The starting design is a nanobody of 113 residues, set against a bacterial nucleotidyltransferase domain-containing protein. Every structure and binding effect described here is inferred by computation, and none has been observed experimentally.

Target sequence: MIDLDEKHFEQIRSILEAIVPGARVLAFGSRVSGKAGKYSDLDLAVDAGRKLSLSELGRLKEAFSESDLPFLVDVIDWNDTEDYFRRIIAAKAVEIRSPTGLKHVSSSG

Starting nanobody: QVQLQESGGGLVQPGGSLRLSCAASGTISRILAMGWYRQAPGKERELVASIMRDGDTNYAESVEGRFTISRDNVKNTLYLQMNSLKPEDTAMYYCRDMVRGSWGQGTQVTVSS

Here is the predicted structure of the unmutated complex.
């Protein structure tokens, strides 16, 4: 169970679909532990099955900063996180996005 | 905040093509991510294609190889080129600013023999 309004959840899903299509996403921290306030940060771990590029992380941070969400979204790369911390996350995390069938098509634009 | 309006839908036979357009009131080149979604009767709205500000694109498996998303920063317009259309592509199509959540009004695409 995650302490998050549905309209904010939909906006977060839209951003994740745009930037890291197909990635598994886990919520952790205060919004899943029952310790969240109204404006507590949302902590997300993004698992794309590989390390995220610097560009992908930058896009995520920029998109969440440009959104109208009333709280900060902190994003970490699951596949660039130490095993000890992954175990802490996994013990209480809530999966908010399962892997999807979207196919990434890179283009040098 | 950005106003979006789709056009270019219509009735087409299987195997046909259509190009959808999405005119934006704001500057499209500043939008980090835009996408086309579709909703068939009785189904949930699904992402069909997305394009990042730097040109990276993503497609649903059901349309990959047949649909091409693009944008023209001069005309301030997002496009969806749809080729080899199938009856399963019949839906209301919407463009969206995927970061701020703005939606267009939709344009109907109907593929029938």
């Amino acid at each position: 169970m995650i302490d998050l309004d549905e309209k904010h959840f939909e906006q977060i899903r839209s951003i994740l679909e745009a930037i890291v299509p197909g990635a598994r996403v886990l919520a952790f921290g205060s919004r899943v532990s029952g310790k969240a306030g109204k404006y507590s940060d949302l902590d997300l771990a993004v698992d794309a099955g590989r390390k995220l590029s610097l560009s992908e992380l930058g896009r995520l941070k920029e998109a969440f900063s440009e959104s109208d969400l009333p709280f900060l979204v902190d994003v970490i790369d699951w596949n660039d996180t130490e095993d000890y911390f992954r175990r802490i996350i996994a013990a209480k995390a809530v999966e908010i996005r399962s892997p999807t069938g979207l196919k990434h098509v890179s283009s040098s634009g | 905040q950005v106003q979006l309006q789709e056009s270019g839908g219509g009735l087409v036979q299987p195997g046909g093509s259509l190009r959808l357009s999405c005119a934006a009131s704001g500057t499209i080149s500043r939008i980090l991510a835009m996408g086309w979604y579709r909703q068939a009767p009785g189904k949930e709205r699904e992402l069909v294609a997305s394009i990042m500000r730097d040109g990276d694109t993503n497609y649903a498996e059901s349309v990959e190889g047949r649909f091409t998303i693009s944008r023209d920063n001069v005309k301030n317009t997002l496009y969806l080129q749809m080729n080899s259309l199938k009856p399963e592509d019949t839906a209301m199509y919407y463009c969206r600013d995927m970061v701020r959540g703005s939606w267009g009004q939709g344009t109907q695409v109907t593929v029938s023999s």

Residues are numbered sequentially along each chain, not by an antibody scheme. The nanobody lies across two target helices, one carrying Gln11, Ser14 and Ala18, the other Arg59, Glu62 and Glu66. Its CDR3 loop touches both, while CDR1 meets the second. CDR2 forms salt bridges with that second helix and also runs alongside the target's tail, around Lys103 and Val105.

Each candidate is compared with the parent sequence, the best design so far. Mutated residues always belong to the binder.

## Candidate 1: position 50

Serine 50, in CDR2, changes to arginine. The serine only grazes target Ala18. This variant is predicted to be a much stronger binder, and it becomes the parent sequence.

Arg50 hydrogen-bonds to the backbone of target Ala18 and rests against Ala18 and Leu102. Its long, slender side chain probably spans a gap that serine leaves open, despite the like charge of target Arg59 nearby. Binder Arg53 also gains a salt bridge to target Glu66, while some hydrogen bonds to the tail are lost.

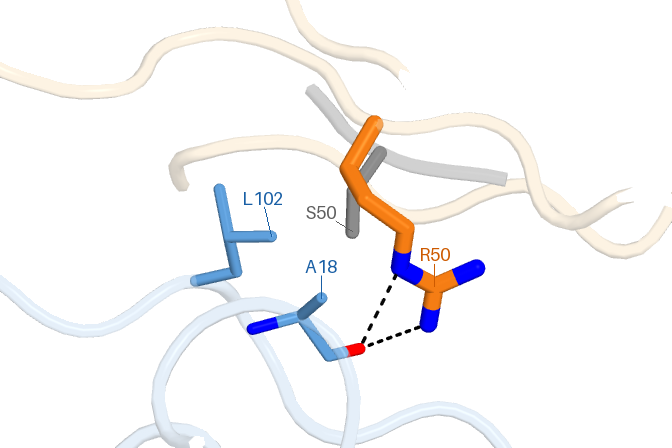
Serine 50 to arginine beside target Ala18 and Leu102, with the old side chain gray, the new one orange and target residues blue. Only one of the repeated predictions is pictured each time, with dashes for its possible hydrogen bonds; the description keeps to bonds found in a majority of the models.

## Candidate 2: positions 50 and 100

Arginine 50 changes to leucine, and arginine 100, in CDR3, to glycine. Arg50 holds target Ala18, while Arg100 bonds to the backbone of target Glu66 and pairs with Asp68. Carrying both mutations, the binder is expected to attach far less firmly.

No reliable placement emerges. Losing polar anchors on both sides of the site is a plausible cause, though their shares cannot be separated.

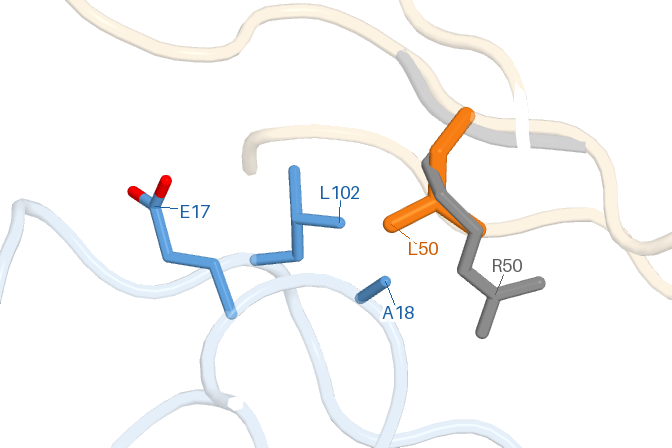
Arginine 50 to leucine, overlaid on the parent's pose, near target Glu17, Ala18 and Leu102.

## Candidate 3: position 57

Threonine 57, a CDR2 residue in faint contact with target Val105, changes to tryptophan. The modelled interaction is weakened.

Trp57 leans on target Ser106, but Arg50 loses target Leu102 and Asn58 loses its bond to the target's Lys103 backbone. The bulky ring may displace the tail from its neighbors.

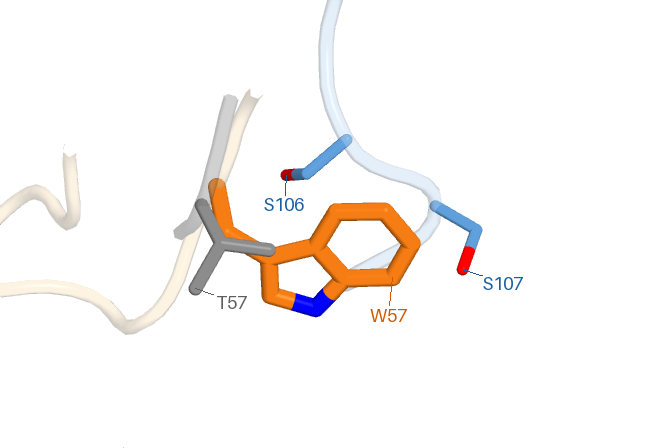
Threonine 57 to tryptophan beside target Ser106 and Ser107.

## Candidate 4: positions 53 and 100

Arginine 53, in CDR2, changes to leucine, and arginine 100 to tryptophan. The former pairs with target Glu62 and Glu66, the latter with Asp68. This variant is predicted to bind much less tightly than the parent sequence.

Its position on the target is uncertain. Both mutations put uncharged, hydrophobic groups opposite an acidic surface, which likely suits it poorly.

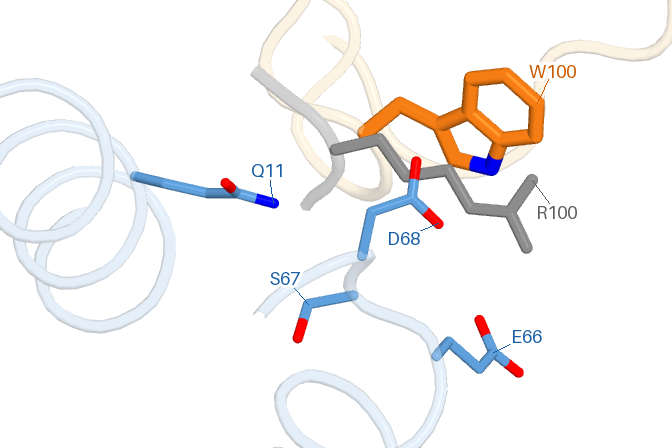
Arginine 100 to tryptophan, overlaid on the parent's pose, near target Gln11, Glu66, Ser67 and Asp68.

## Candidate 5: positions 54, 98 and 100

Aspartate 54 changes to glycine, methionine 98 to valine, and arginine 100 to glycine. Asp54 in CDR2 pairs with target Arg59, Met98 in CDR3 lies against target Glu17 and Ala18, and Arg100 pairs with target Asp68. Computed affinity declines sharply.

The model finds no convincing complex. Removing charged partners and adding flexible glycines could both contribute, and the valine's effect is unknown.

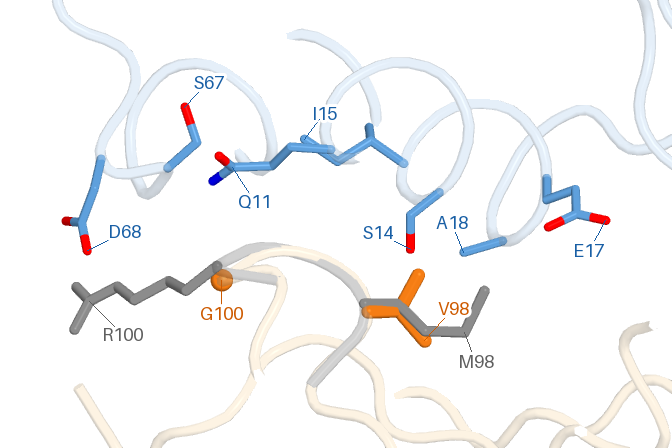
Methionine 98 to valine and arginine 100 to glycine, overlaid on the parent's pose, near target Ser14, Ala18 and Asp68.

## Candidate 6: positions 54, 58 and 59

Within CDR2, aspartate 54 changes to phenylalanine, asparagine 58 to serine, and tyrosine 59 to tryptophan. Asp54 pairs with target Arg59, and the other two bond to the target's Lys103 backbone. The variant is a much weaker binder in the prediction.

Ser58 and Trp59 make new bonds to target His104, but Phe54 scarcely reaches target Arg59. Added contact with the tail apparently fails to compensate for the lost salt bridge, although no mutation is isolated here.

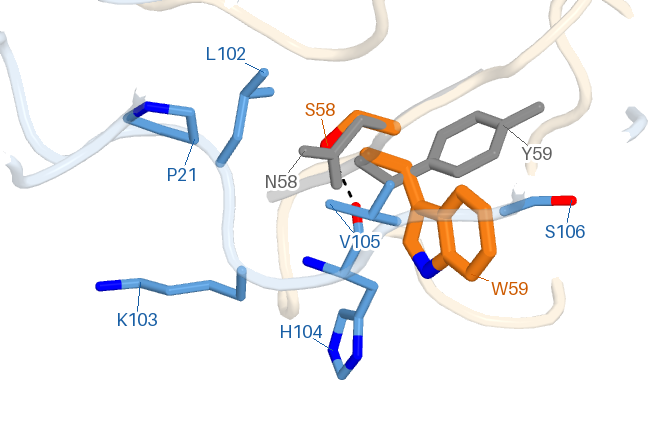
Asparagine 58 to serine and tyrosine 59 to tryptophan along target Leu102 to Ser106.

## Candidate 7: positions 98 and 100

Methionine 98 changes to isoleucine, and arginine 100 to lysine. Met98 touches target Ser14, Glu17 and Ala18, while Arg100 engages target Glu66 and Asp68. With this pair, the binder is expected to attach more firmly, and both mutations enter the parent sequence.

Ile98 sits against target Ser14 and Ala18, and its backbone bonds to Gln11. Lys100 keeps the bond to target Glu66 and the salt bridge to Asp68, though Arg53 loses its own bridge to Glu66. A compact, branched side chain may fit the helix better while lysine preserves the charge, but either mutation could supply the gain.

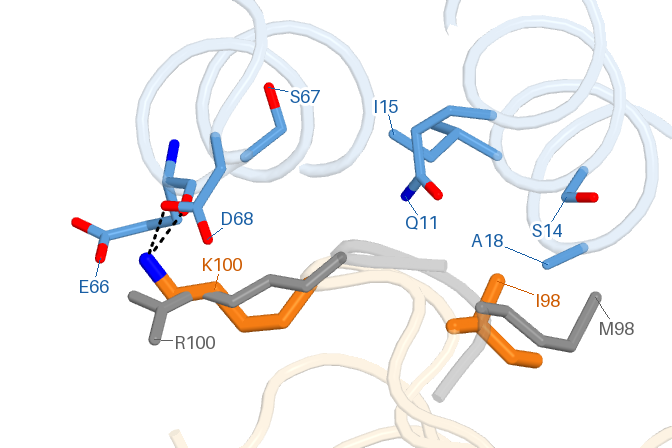
Methionine 98 to isoleucine and arginine 100 to lysine near target Gln11, Ser14, Ala18, Glu66 and Asp68.

## Candidate 8: position 59

Tyrosine 59 changes to arginine. Its backbone bonds to that of target Lys103. The modelled interaction is about equally strong, and the parent sequence keeps tyrosine.

The arginine makes the same bond. A contact between backbones asks little of the side chain, which probably explains the tolerance.

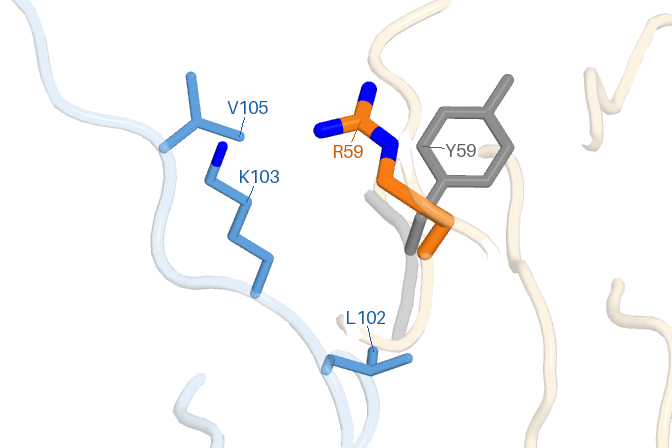
Tyrosine 59 to arginine beside target Leu102, Lys103 and Val105.

## Candidate 9: position 101

Glycine 101, a CDR3 residue that just brushes target Gln11, changes to threonine. This variant is predicted to bind far less tightly.

Thr101 contacts target Gln11, but binder Arg96 loses a salt bridge to target Glu10, and Ile98 loses target Ser14. The branched side chain may push the loop out of its preferred seat.

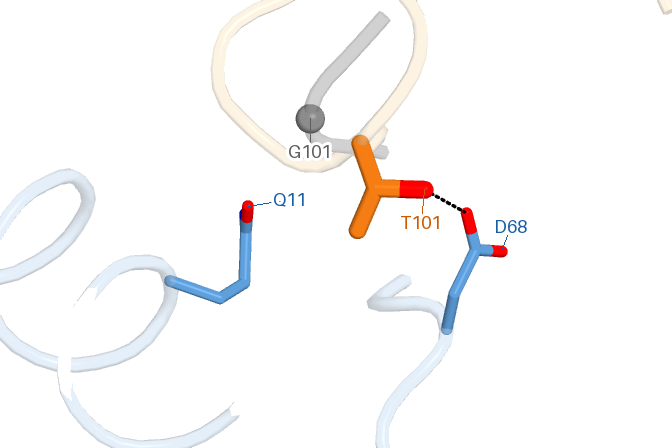
Glycine 101 to threonine near target Gln11 and Asp68.

## Candidate 10: position 53

Arginine 53, which forms a salt bridge with target Glu62, changes to phenylalanine. Computed affinity falls far below the parent's.

No dependable binding arrangement is found. Because this mutation stands alone, it points directly to Arg53, probably because a neutral ring cannot satisfy the glutamate's charge.

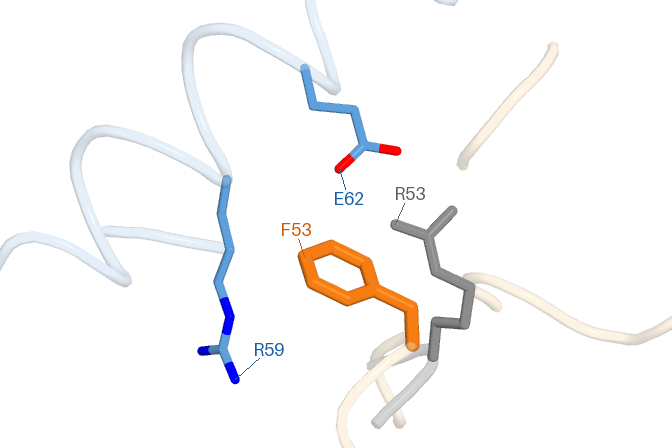
Arginine 53 to phenylalanine, overlaid on the parent's pose, near target Arg59 and Glu62.

## Candidate 11: position 96

Arginine 96, in CDR3, changes to tryptophan. The arginine pairs with target Glu10 and hydrogen-bonds to Gln11 and Ser14. The variant is predicted to be a much weaker binder.

Trp96 merely rests on target Ser14, and framework Leu47 loses target Glu17. This polar stretch of helix seems to need charge and hydrogen bonding more than bulk.

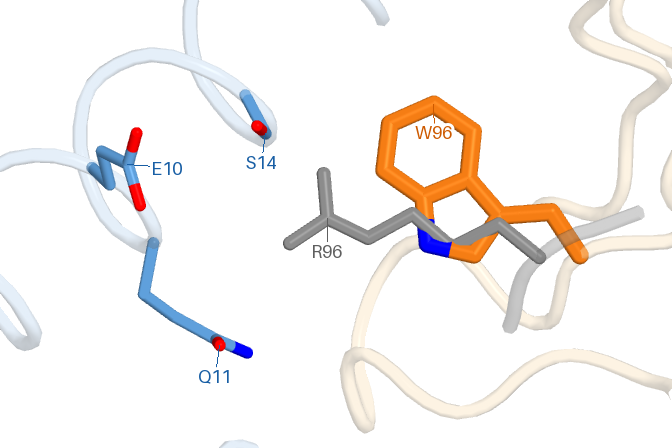
Arginine 96 to tryptophan beside target Glu10, Gln11 and Ser14.

## Candidate 12: positions 50 and 99

Arginine 50 changes to tryptophan, and valine 99 to glutamine. Arg50 holds target Ala18, while Val99 in CDR3 nestles against target Ala63, Glu66 and Ser67. Carrying both, the binder is expected to attach much less firmly.

The model cannot place it with confidence. A broad ring at 50 or a longer, polar group at 99 could each disturb the fit.

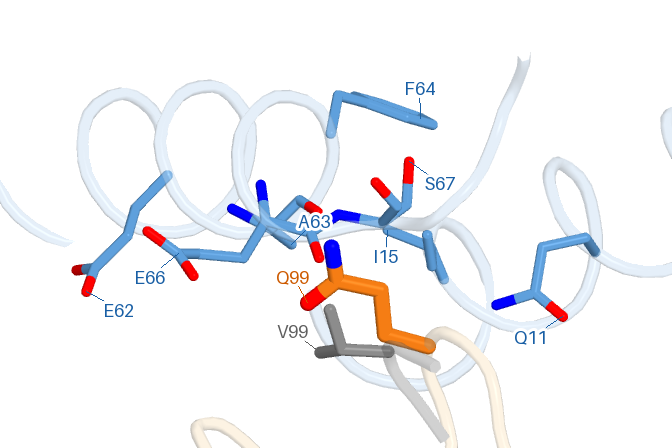
Valine 99 to glutamine, overlaid on the parent's pose, among target Gln11, Ile15, Ala63, Glu66 and Ser67.

## Candidate 13: positions 99 and 101

Valine 99 changes to lysine, and glycine 101 to leucine. Val99 lies against the target helix around Ala63, and both residues meet target Gln11, the glycine only lightly. The modelled interaction is greatly weakened.

Lys99 gains a salt bridge to target Glu66, and Leu101 reaches Asp68. Yet the links from Arg96 to target Glu10 and from Ile98 to target Ser14 disappear, as with threonine at 101. The larger residues probably shift CDR3 at a cost the new contacts cannot repay.

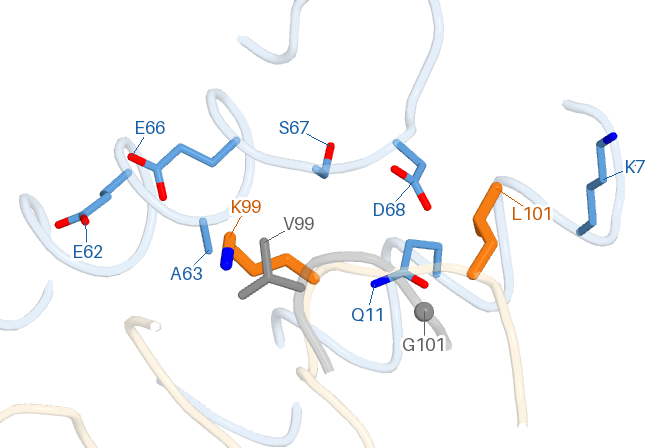
Valine 99 to lysine and glycine 101 to leucine near target Gln11, Glu66, Ser67 and Asp68.

## Candidate 14: position 50

Arginine 50, which bonds to the backbone of target Ala18, changes to tryptophan by itself. The variant is predicted to bind far less tightly.

Trp50 keeps that bond and adds contact with target Pro21, so the bond alone cannot explain arginine's advantage. Binder Leu47 and Asn58 both lose target Leu102, suggesting that the rigid ring crowds this corner.

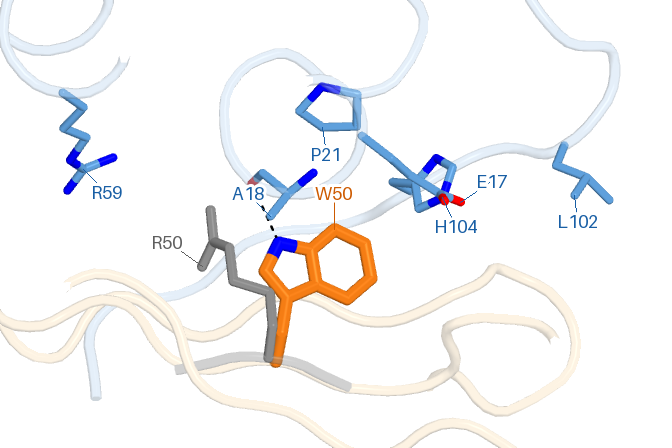
Arginine 50 to tryptophan near target Ala18, Pro21, Arg59 and Leu102.

## Candidate 15: positions 33, 59 and 101

Alanine 33 changes to isoleucine, tyrosine 59 to asparagine, and glycine 101 to serine. Ala33 in CDR1 has no consistent target contact, Tyr59 bonds to the target's Lys103 backbone, and Gly101 skims target Gln11. Computed affinity improves, and all three mutations join the parent sequence.

Ile33 reaches target Ala18 and Ile19, Ser101 rests on Gln11, and Ile98 gains Ile15. Asn59 keeps only a light touch on the tail. Fuller hydrophobic contact with the first helix is a plausible explanation, but the credit belongs to the combination.

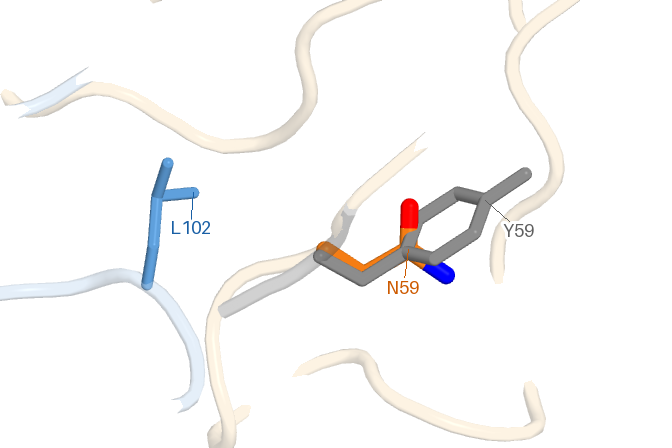
Tyrosine 59 to asparagine beside target Leu102.

## Candidate 16: positions 100 and 101

Lysine 100 changes back to arginine, and serine 101 to threonine. Lys100 engages target Glu66 and Asp68, and Ser101 touches target Gln11. This variant is a weaker binder in the prediction.

Arg100 keeps lysine's contacts and Thr101 adds bonds to target Asp68, but Arg96 again loses target Glu10. That loss echoes the earlier threonine variant and suggests crowding at 101, though Arg100 may contribute.

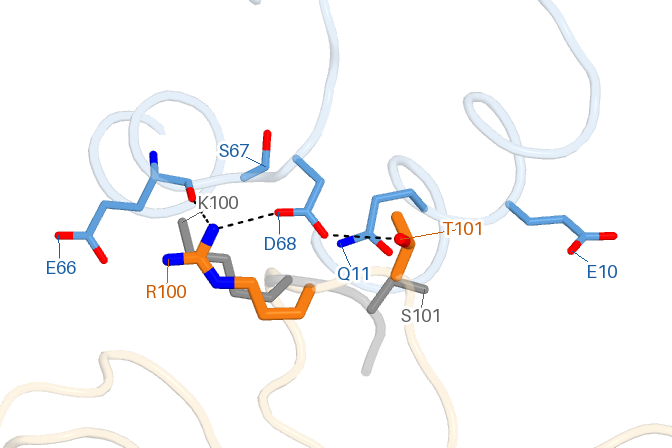
Lysine 100 to arginine and serine 101 to threonine near target Glu10, Gln11, Glu66 and Asp68.

## Candidate 17: positions 32, 56 and 101

Leucine 32 changes to lysine, aspartate 56 to glycine, and serine 101 to threonine. Leu32 in CDR1 lies against target Glu62 and Glu66, Asp56 in CDR2 pairs with target Arg59, and Ser101 meets target Gln11. The binder is expected to attach far less firmly.

No trustworthy pose results. Lysine might suit the glutamates, but its effect is hidden among a lost salt bridge and possible crowding at 101.

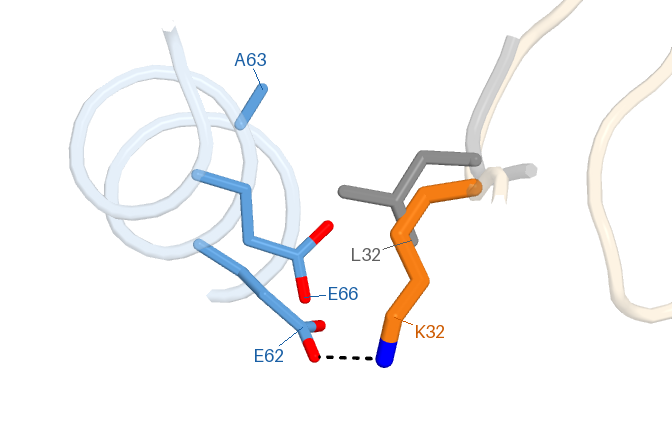
Leucine 32 to lysine beside target Glu62, Ala63 and Glu66.

## Candidate 18: position 50

Arginine 50, still bonded to the backbone of target Ala18, changes to leucine alone. The modelled interaction is weakened.

Leu50 stays against target Ala18, and binder Met52 gains target Ile19. Leucine cannot donate a side-chain hydrogen bond, however, and hydrophobic contact seems an incomplete substitute.

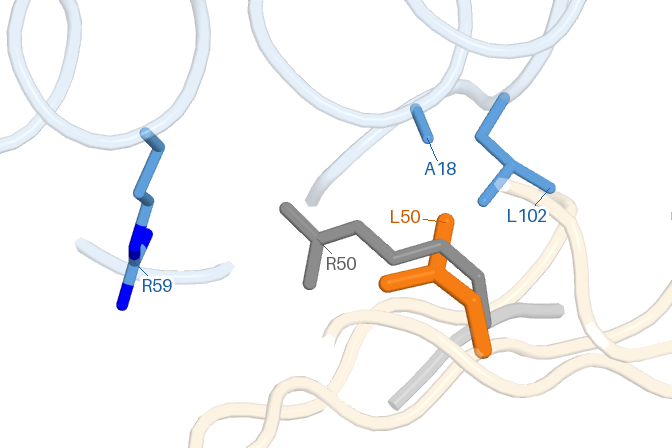
Arginine 50 to leucine near target Ala18, Arg59 and Leu102.

## Candidate 19: positions 50, 54 and 100

Arginine 50 changes to serine, aspartate 54 to glycine, and lysine 100 to glycine. These residues engage target Ala18, Arg59 and Asp68, respectively. The variant is predicted to bind much less tightly.

Ser50 touches target Ala18 without the hydrogen bond, Gly54 has no lasting contact, and Gly100 only grazes target Gln11. Stripping polar anchors across the site likely accounts for the decline.

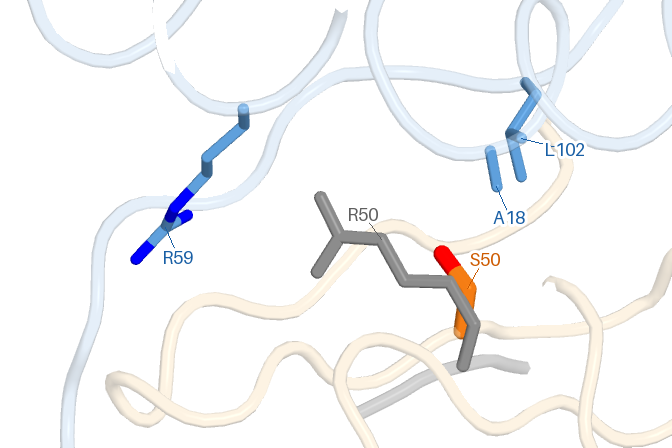
Arginine 50 to serine near target Ala18, Arg59 and Leu102.

## The resulting design

Candidate 15 is the best overall, with a confidently modelled interface and far stronger predicted binding than the start. It carries Ile33, Arg50, Asn59, Ile98, Lys100 and Ser101.

Final sequence: QVQLQESGGGLVQPGGSLRLSCAASGTISRILIMGWYRQAPGKERELVARIMRDGDTNNAESVEGRFTISRDNVKNTLYLQMNSLKPEDTAMYYCRDIVKSSWGQGTQVTVSS

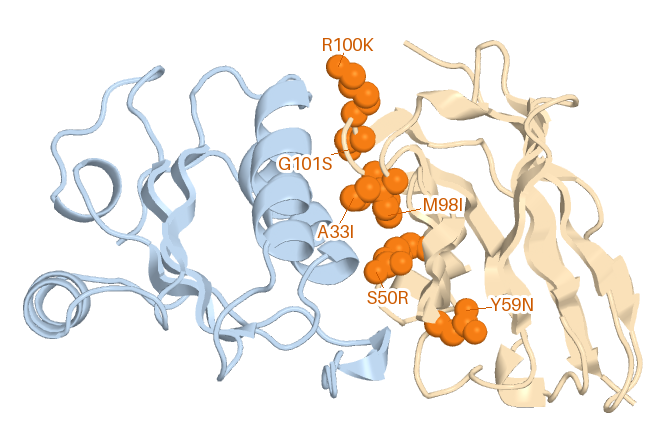
The whole final complex, with the target pale blue, the binder pale orange and side chains that differ from the start as orange spheres.

## What the target wants

The predictions favor a hydrophobic center ringed by matched charges. At the center, binder Ile33 and Ile98 cover the target's Ile15, Ala18 and Ile19, while Val99 sits against Ala63, although none is tested alone. Position 50 favors arginine over serine, leucine or tryptophan, apparently because it combines a slender shape with a hydrogen bond to the target's Ala18 backbone.

Around the rim, single mutations support arginine at 53 for target Glu62 and at 96 for target Glu10. Evidence from combined mutations also favors a positive residue at 100 for target Asp68, and aspartates at 54 and 56 for target Arg59. Binder position 59 appears tolerant, while 101 seems to need something as small as glycine or serine.

The predictions argue against trading these charges for glycine or hydrophobic residues, and against tryptophan at 50, 57 or 96. New contacts with the target's tail or Asp68 appear to be worth little when they come at the expense of the hold on its two helices.